The target is the N-terminal MTTase domain of RimO from Syntrophobacter fumaroxidans, the methylthiotransferase that modifies ribosomal protein uS12. The site spans the face of a helix, a neighboring strand and nearby loops, and the binder is a 126-residue nanobody. All structures and binding outcomes here are computational predictions, not measurements.

Target sequence: KSAALVSLGCAKNLVDSESMVSQLIELGYEMTPEVSQAALILVNTCGFLESAVRESIDTVLQLAGYKASGSCEKLVVAGCMVQRYGKKLLGLLPEVDLFLGTSHCHALKSFIRDHEA

Starting nanobody: EVQLVESGGGVVQPGGSLRLSCAASGFTSGIQISYWYRQAAGIERELIAGIWSDGSTYYVKSVKGRFTISRDNSENTMYLQMNSLRAEDTGLYYCAKVHISPDPSRPYIVTVRMYWGQGTLVTVSS

Backbone model:
Amino acid sequence: KSAALVSLGCAKNLVDSESMVSQLIELGYEMTPEVSQAALILVNTCGFLESAVRESIDTVLQLAGYKASGSCEKLVVAGCMVQRYGKKLLGLLPEVDLFLGTSHCHALKSFIRDHEA
Amino acid sequence: EVQLVESGGGVVQPGGSLRLSCAASGFTSGIQISYWYRQAAGIERELIAGIWSDGSTYYVKSVKGRFTISRDNSENTMYLQMNSLRAEDTGLYYCAKVHISPDPSRPYIVTVRMYWGQGTLVTVSS
């Protein structure tokens, strides 16, 4: 199964991306740049500024379309926006299967595994 | 153009050792995470070992303690030292790399691509 990473945000993106990508690989995913063909889409969000939050929400809504018209089975949203806003996002983004704040990104593998159970 | 070329496969007896190499070229900026996978006949290929950008390593249970992943200082070549080989280690061994790089037109976006070598065959046969 393939996974895609959509990264939005700050200067630390490469390091955070390495951590989350390695966990997807350990779960058996192969990484693809083709978001429309991915079974799992991981969005790494920024929430430092209001404009970055708006961009993140708009992007997640756009990607949620792939659950209906693409191959997406799981939409996972992680990062600063989630850390800052928490459960307030649940009603705004109902297509999202899993939200992870920055404090929980190291445990992505375990959260995905638990969600599948 | 990115290329990964494996070498070092062959036929060995159980209990024997082999050292696989993966030569990489064509990578420029960003982070590279390097992996070894293997594929036995009739089975999907499986992750067996990885090495992160900071040098830390990962092994699946079936190879931990017997296999060692490493790389040279240039990070252009990685290795898999396979000791105490068993018949079930027989298969086609692939190196793979995940490249995480900044998007040149949108600097806050990263591109993540996975690259594969052609595979090198390891046969453990008594």

Residues are numbered sequentially along each chain, not by an antibody scheme. The target helix presents nonpolar L14, V21 and I25 among polar S17, E18, S22 and E26. The strand includes L5 through L8, and a loop carries E30 through P33. The nanobody's CDR1 and CDR2 meet the helix, while CDR3 reaches all three elements. Each candidate is made from the working design, the best so far, and compared with it.

## Candidate 1: V98E+R113I

Think of V98E+R113I as a large downgrade to predicted binding. In the starting CDR3, V98 rests against target V21, I25 and M31, and R113 lies against target P33. The variant has no reliably modelled pose. Burying a carboxylate among nonpolar side chains is a plausible cause, although the two mutations are not separated.

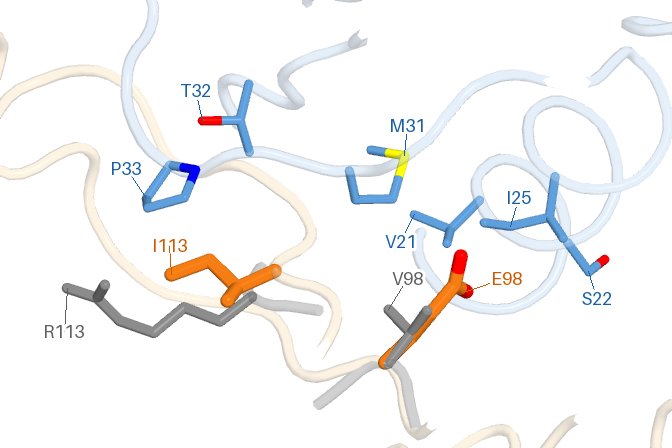
V98E+R113I laid onto the earlier pose near target V21, I25, M31 and P33, with old side chains gray, new ones orange and target residues blue. Dashes in these pictures mark polar contacts in a single prediction; some don't hold up in repeat predictions, and the text doesn't count them.

## Candidate 2: I31Y

If we introduce I31Y, we see looser predicted binding. In CDR1, I31 touches target L14 and E18. Tyrosine keeps these neighbors and adds target V15, so lost contacts do not explain the decline. The ring may simply fit this helical surface less comfortably than isoleucine.

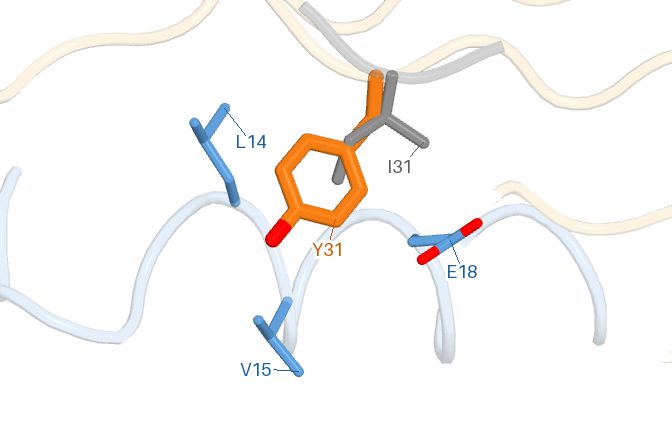
I31Y beside target L14, V15 and E18.

## Candidate 3: Y58W

For the Y58W variant, the computed affinity holds roughly steady. Y58 in CDR2 leans on target E26, whereas tryptophan finds no lasting partner, and binder V110 also loses contact with target S7. These contacts seem to contribute little here. The starting sequence remains the working design.

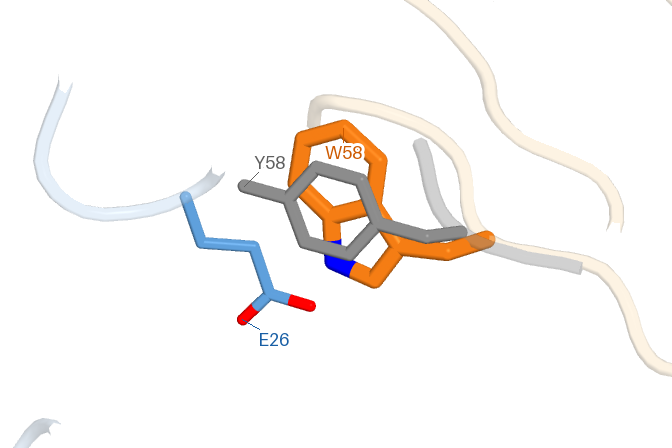
Y58W near target E26.

## Candidate 4: W52G+V98F

Carrying W52G+V98F, the binder is predicted to interact far more weakly than the working design. W52 in CDR2 covers target E18 and S22 and hydrogen-bonds to the latter, while V98 faces the nonpolar patch around target I25. The variant cannot be placed with confidence. Glycine removes a side chain and phenylalanine may overfill a small space, so either or both could be responsible.

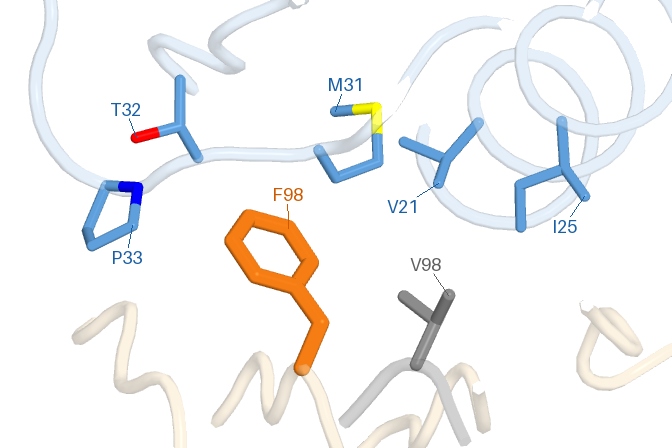
V98F among target V21, I25, M31, T32 and P33.

## Candidate 5: G50S+V110I

G50S+V110I amounts to a large downgrade in modelled binding. Position 50 in CDR2 makes no stable target contact as either residue. In CDR3, I110 retains valine's contacts with target S7 and L14 and adds N13. Elsewhere, binder W52 gains target S19, but L47, Y58 and V98 lose target I25, E26 and M31, respectively. Such scattered losses suggest a disturbed fit, without showing which mutation causes it.

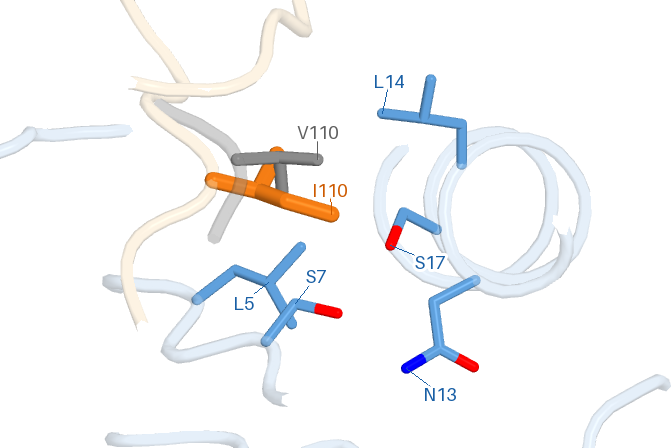
V110I with target L5, S7, N13, L14 and S17.

## Candidate 6: W52L

With W52L introduced, the prediction is tighter binding. Leucine still covers target E18 and S22 but gives up the hydrogen bond to S22, which is evidently dispensable. Binder V110 meanwhile gains a hydrogen bond from its backbone to target S7. A smaller nonpolar side chain may let the nanobody settle better against the helix. W52L enters the working design.

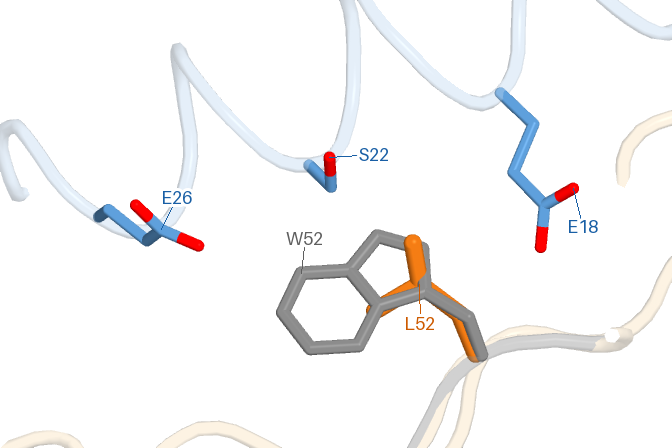
W52L facing target E18, S22 and E26.

## Candidate 7: I31Y+S53Q

For the I31Y+S53Q variant, the predicted affinity declines. Y31 again adds target V15. S53 in CDR2 hydrogen-bonds to target E18 through both backbone and hydroxyl, and glutamine preserves only the backbone bond. Binder V98 also loses target I25, and V110 its bond to target S7. Serine's short reach appears to suit the carboxylate, but I31Y is already unfavorable alone, so the cost of S53Q is uncertain.

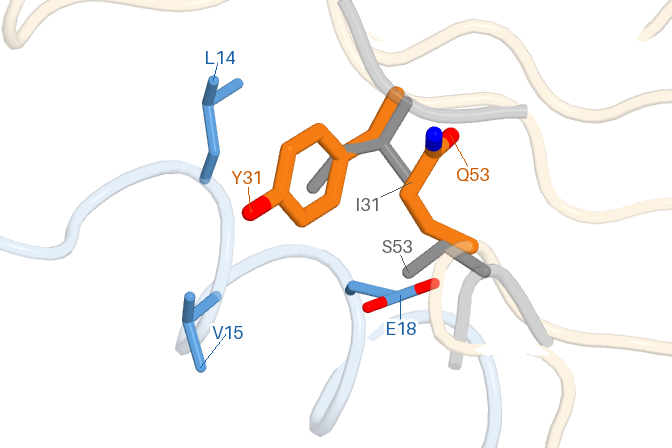
I31Y+S53Q alongside target L14, V15 and E18.

## Candidate 8: Y108G+M114A

Carrying Y108G+M114A, the binder forms a stronger predicted interaction than the working design. Both mutations trim CDR3. Y108 lies over target G9, C10 and A11, with a backbone hydrogen bond to N13, whereas glycine only grazes S7 and L8. M114 contacts target I25, E30 and M31, whereas alanine just brushes M31. Binder R45 also loses its salt bridge to target E30, and I100 its contact with target S17.

In exchange, CDR3 engages the target strand: I109 meets V6, T111 hydrogen-bonds to the backbone of L5, and the bond from V110 to S7 now joins the two backbones. Removing bulk may permit this pairing, though neither mutation can be credited alone. Both are carried forward.

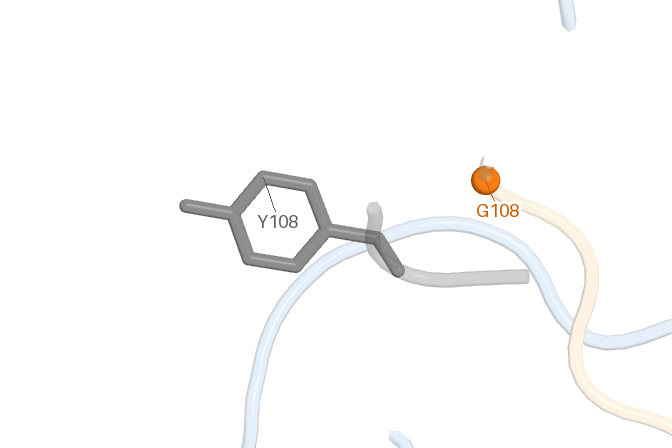
Y108G, with the old binder laid onto the new pose and no target residue close enough to draw.

## Candidate 9: I33P+V110I

Think of I33P+V110I as a severe downgrade to expected binding. In the working design, I33 of CDR1 touches target E18 and V21, while V110 pairs with target S7 and touches L14. No dependable pose emerges for the variant. Proline restricts the backbone and lacks an amide hydrogen, so it could distort CDR1, but this pair alone cannot assign the loss.

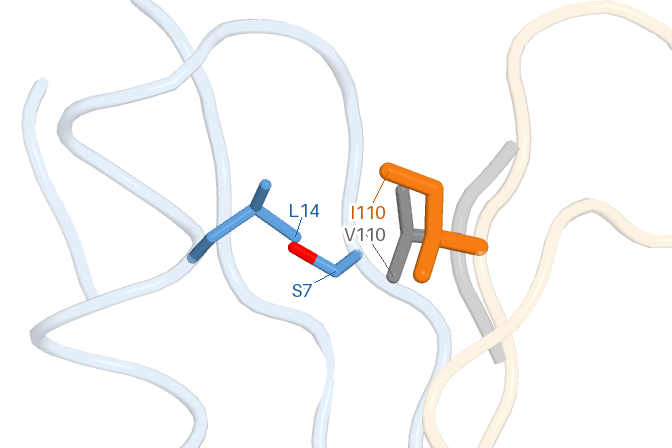
V110I next to target S7 and L14.

## Candidate 10: T111L+R113M

If we introduce T111L+R113M, modelled binding loosens. Methionine keeps arginine's contact with target P33, but leucine has no hydroxyl to bond to the backbone of target L5. Binder V110 loses its pairing with target S7, and I109 and V98 lose target V6 and M31. Gains elsewhere, including the restored salt bridge from binder R45 to target E30, do not compensate. A looser hold on the strand is a likely explanation.

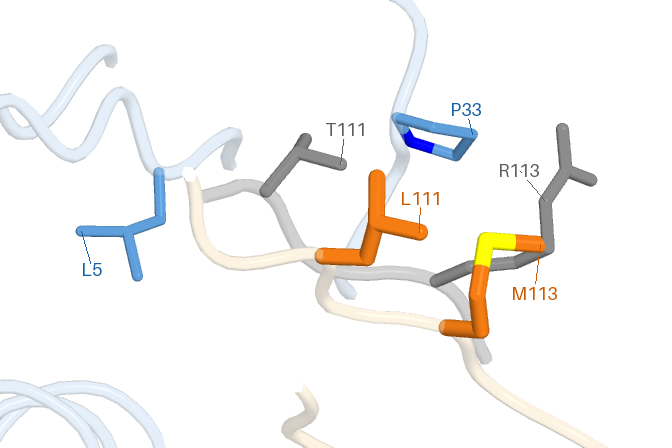
T111L+R113M near target L5 and P33.

## Candidate 11: I100L+G108R

For the I100L+G108R variant, the computed affinity improves. I100 in CDR3 touches target L5, E18 and V21, and leucine, which branches farther from the backbone, also reaches L14 and S17. Where glycine offers almost nothing, R108 forms a salt bridge with target E55 on another helix. Binder T111 loses its bond to target L5, so that bond is not essential. Broader packing and charge pairing may both contribute, and both mutations join the working design.

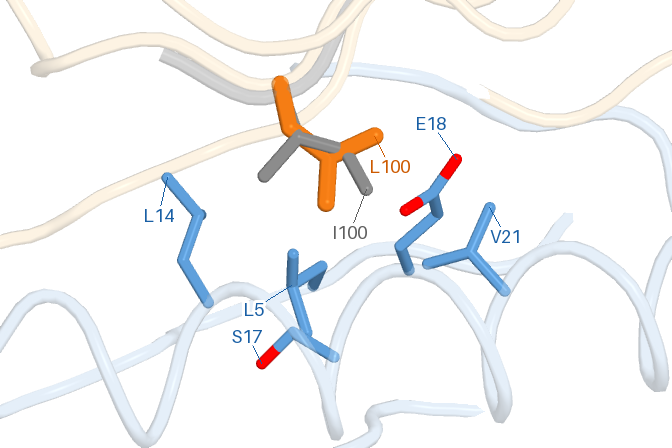
I100L among target L5, L14, S17, E18 and V21.

## Candidate 12: L100D+A114G

With L100D+A114G, the predicted interaction is far weaker than that of the working design. Aspartate keeps none of leucine's stable contacts across helix and strand, while position 114 skims target M31 as before. Binder V110 stops packing against target S7, and new contacts, such as a backbone hydrogen bond from Q32 to target E18, fail to compensate. L100D is the likelier cause, since it brings negative charge to a largely nonpolar surface beside target E18.

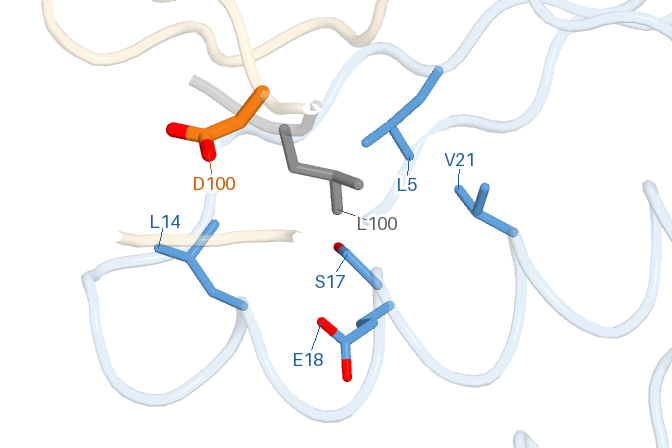
L100D with target L5, L14, S17, E18 and V21.

## Candidate 13: V110I

Think of V110I as a roughly neutral mutation for predicted binding. Isoleucine, β-branched like valine, preserves the backbone pairing with target S7 and the packing against S7 and L14. This tolerance points to G50S and I33P as the liabilities in candidates 5 and 9, although those have different backgrounds. The working design keeps valine.

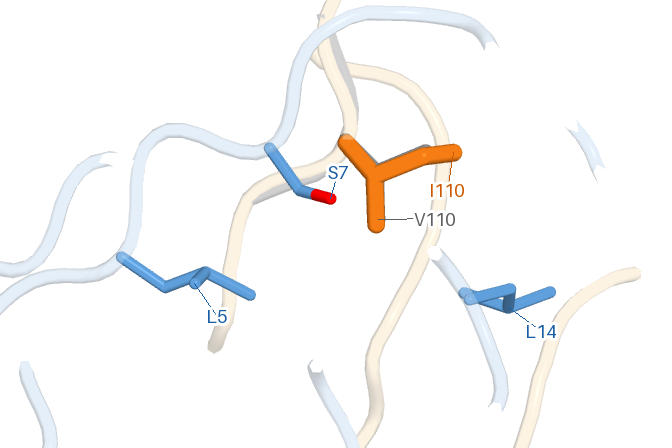
V110I beside target L5, S7 and L14.

## Candidate 14: I33P

If we introduce I33P alone, we see much looser predicted binding. Proline retains target E18 but loses V21, and the nanobody moves on the helix. Binder I31 leaves target L14 and E18, and L47 leaves I25, while binder Y35 and Y37 find hydrogen bonds to the target backbone. Isoleucine at 33 probably helps set the docking position through both its packing and the backbone shape it allows.

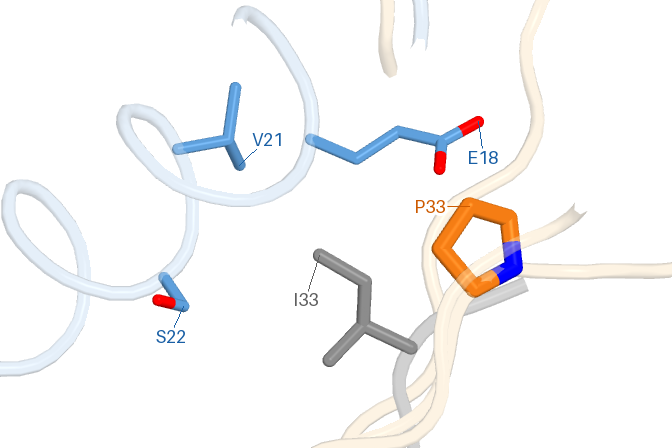
I33P facing target E18, V21 and S22.

## Candidate 15: V112M

For the V112M variant, the modelled affinity declines sharply. V112 in CDR3 sits between target L5 and M31, while methionine keeps M31 but trades L5 for T32. Binder L100 also loses target L5, and I109 loses V6 and L8. Despite new hydrogen bonds elsewhere, the longer side chain appears to spoil the packing of CDR3 against the strand.

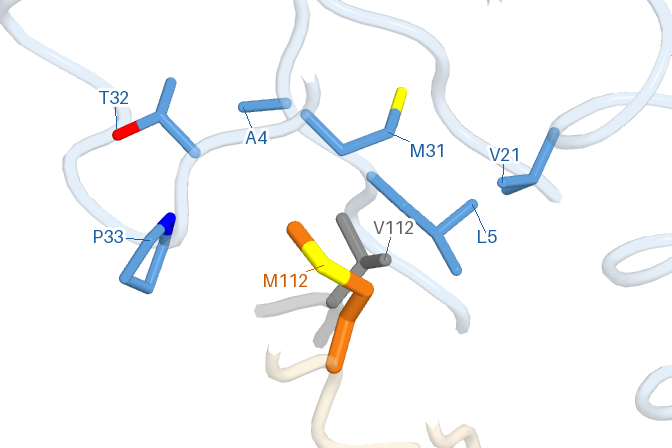
V112M among target A4, L5, V21, M31, T32 and P33.

## Candidate 16: R108G+T111K

Carrying R108G+T111K, the binder is expected to hold the target far more weakly than the working design does. G108 exchanges the salt bridge to target E55 for a backbone hydrogen bond with target G9. T111 only grazes target L5, and lysine has no lasting contact. Binder L100, I109 and R113 lose target L5, V6 and P33, respectively. The missing salt bridge may matter, but an earlier working design accommodates G108, so lysine may account for much of the loss.

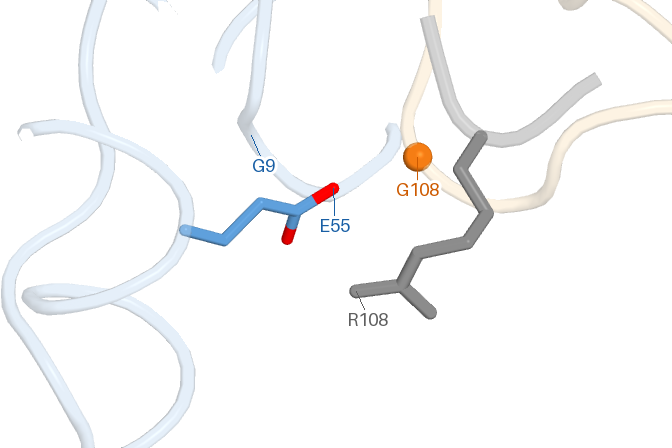
R108G with target G9 and E55.

## What the site favors

The best design is candidate 11, which differs from the start by W52L+I100L+Y108R+M114A. It is predicted to bind far better than the start, with a confidently modelled interface.

Final sequence: EVQLVESGGGVVQPGGSLRLSCAASGFTSGIQISYWYRQAAGIERELIAGILSDGSTYYVKSVKGRFTISRDNSENTMYLQMNSLRAEDTGLYYCAKVHLSPDPSRPRIVTVRAYWGQGTLVTVSS

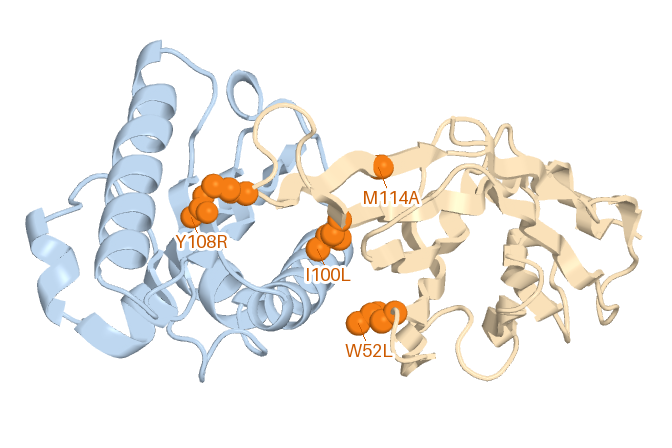
The final complex, with the target pale blue, the binder pale orange and side chains that differ from the start as orange spheres.

The predictions favor aliphatic side chains of closely matched size. On the binder, I31, I33 and L52 cover the helix, V98 meets target I25, L100 bridges helix and strand, and compact V112 fits between target L5 and M31. Binder I109 lies along the strand, and either valine or isoleucine at 110 supports backbone pairing with target S7.

Around this core, the favored design answers target E18 with serine at 53 and target E55 with arginine at 108, and it keeps threonine at 111 and a small residue at 114. These preferences, like those at 98 and 100, rest on paired mutations and are less certain.

The predictions argue most directly against proline at 33, methionine at 112 and tyrosine at 31. Paired mutations also caution against acids at 98 or 100, a bulky ring at 98, glycine at 52, serine at 50 and longer side chains at 111. They favor an undisturbed fit across both helix and strand over extra contacts gained at its expense.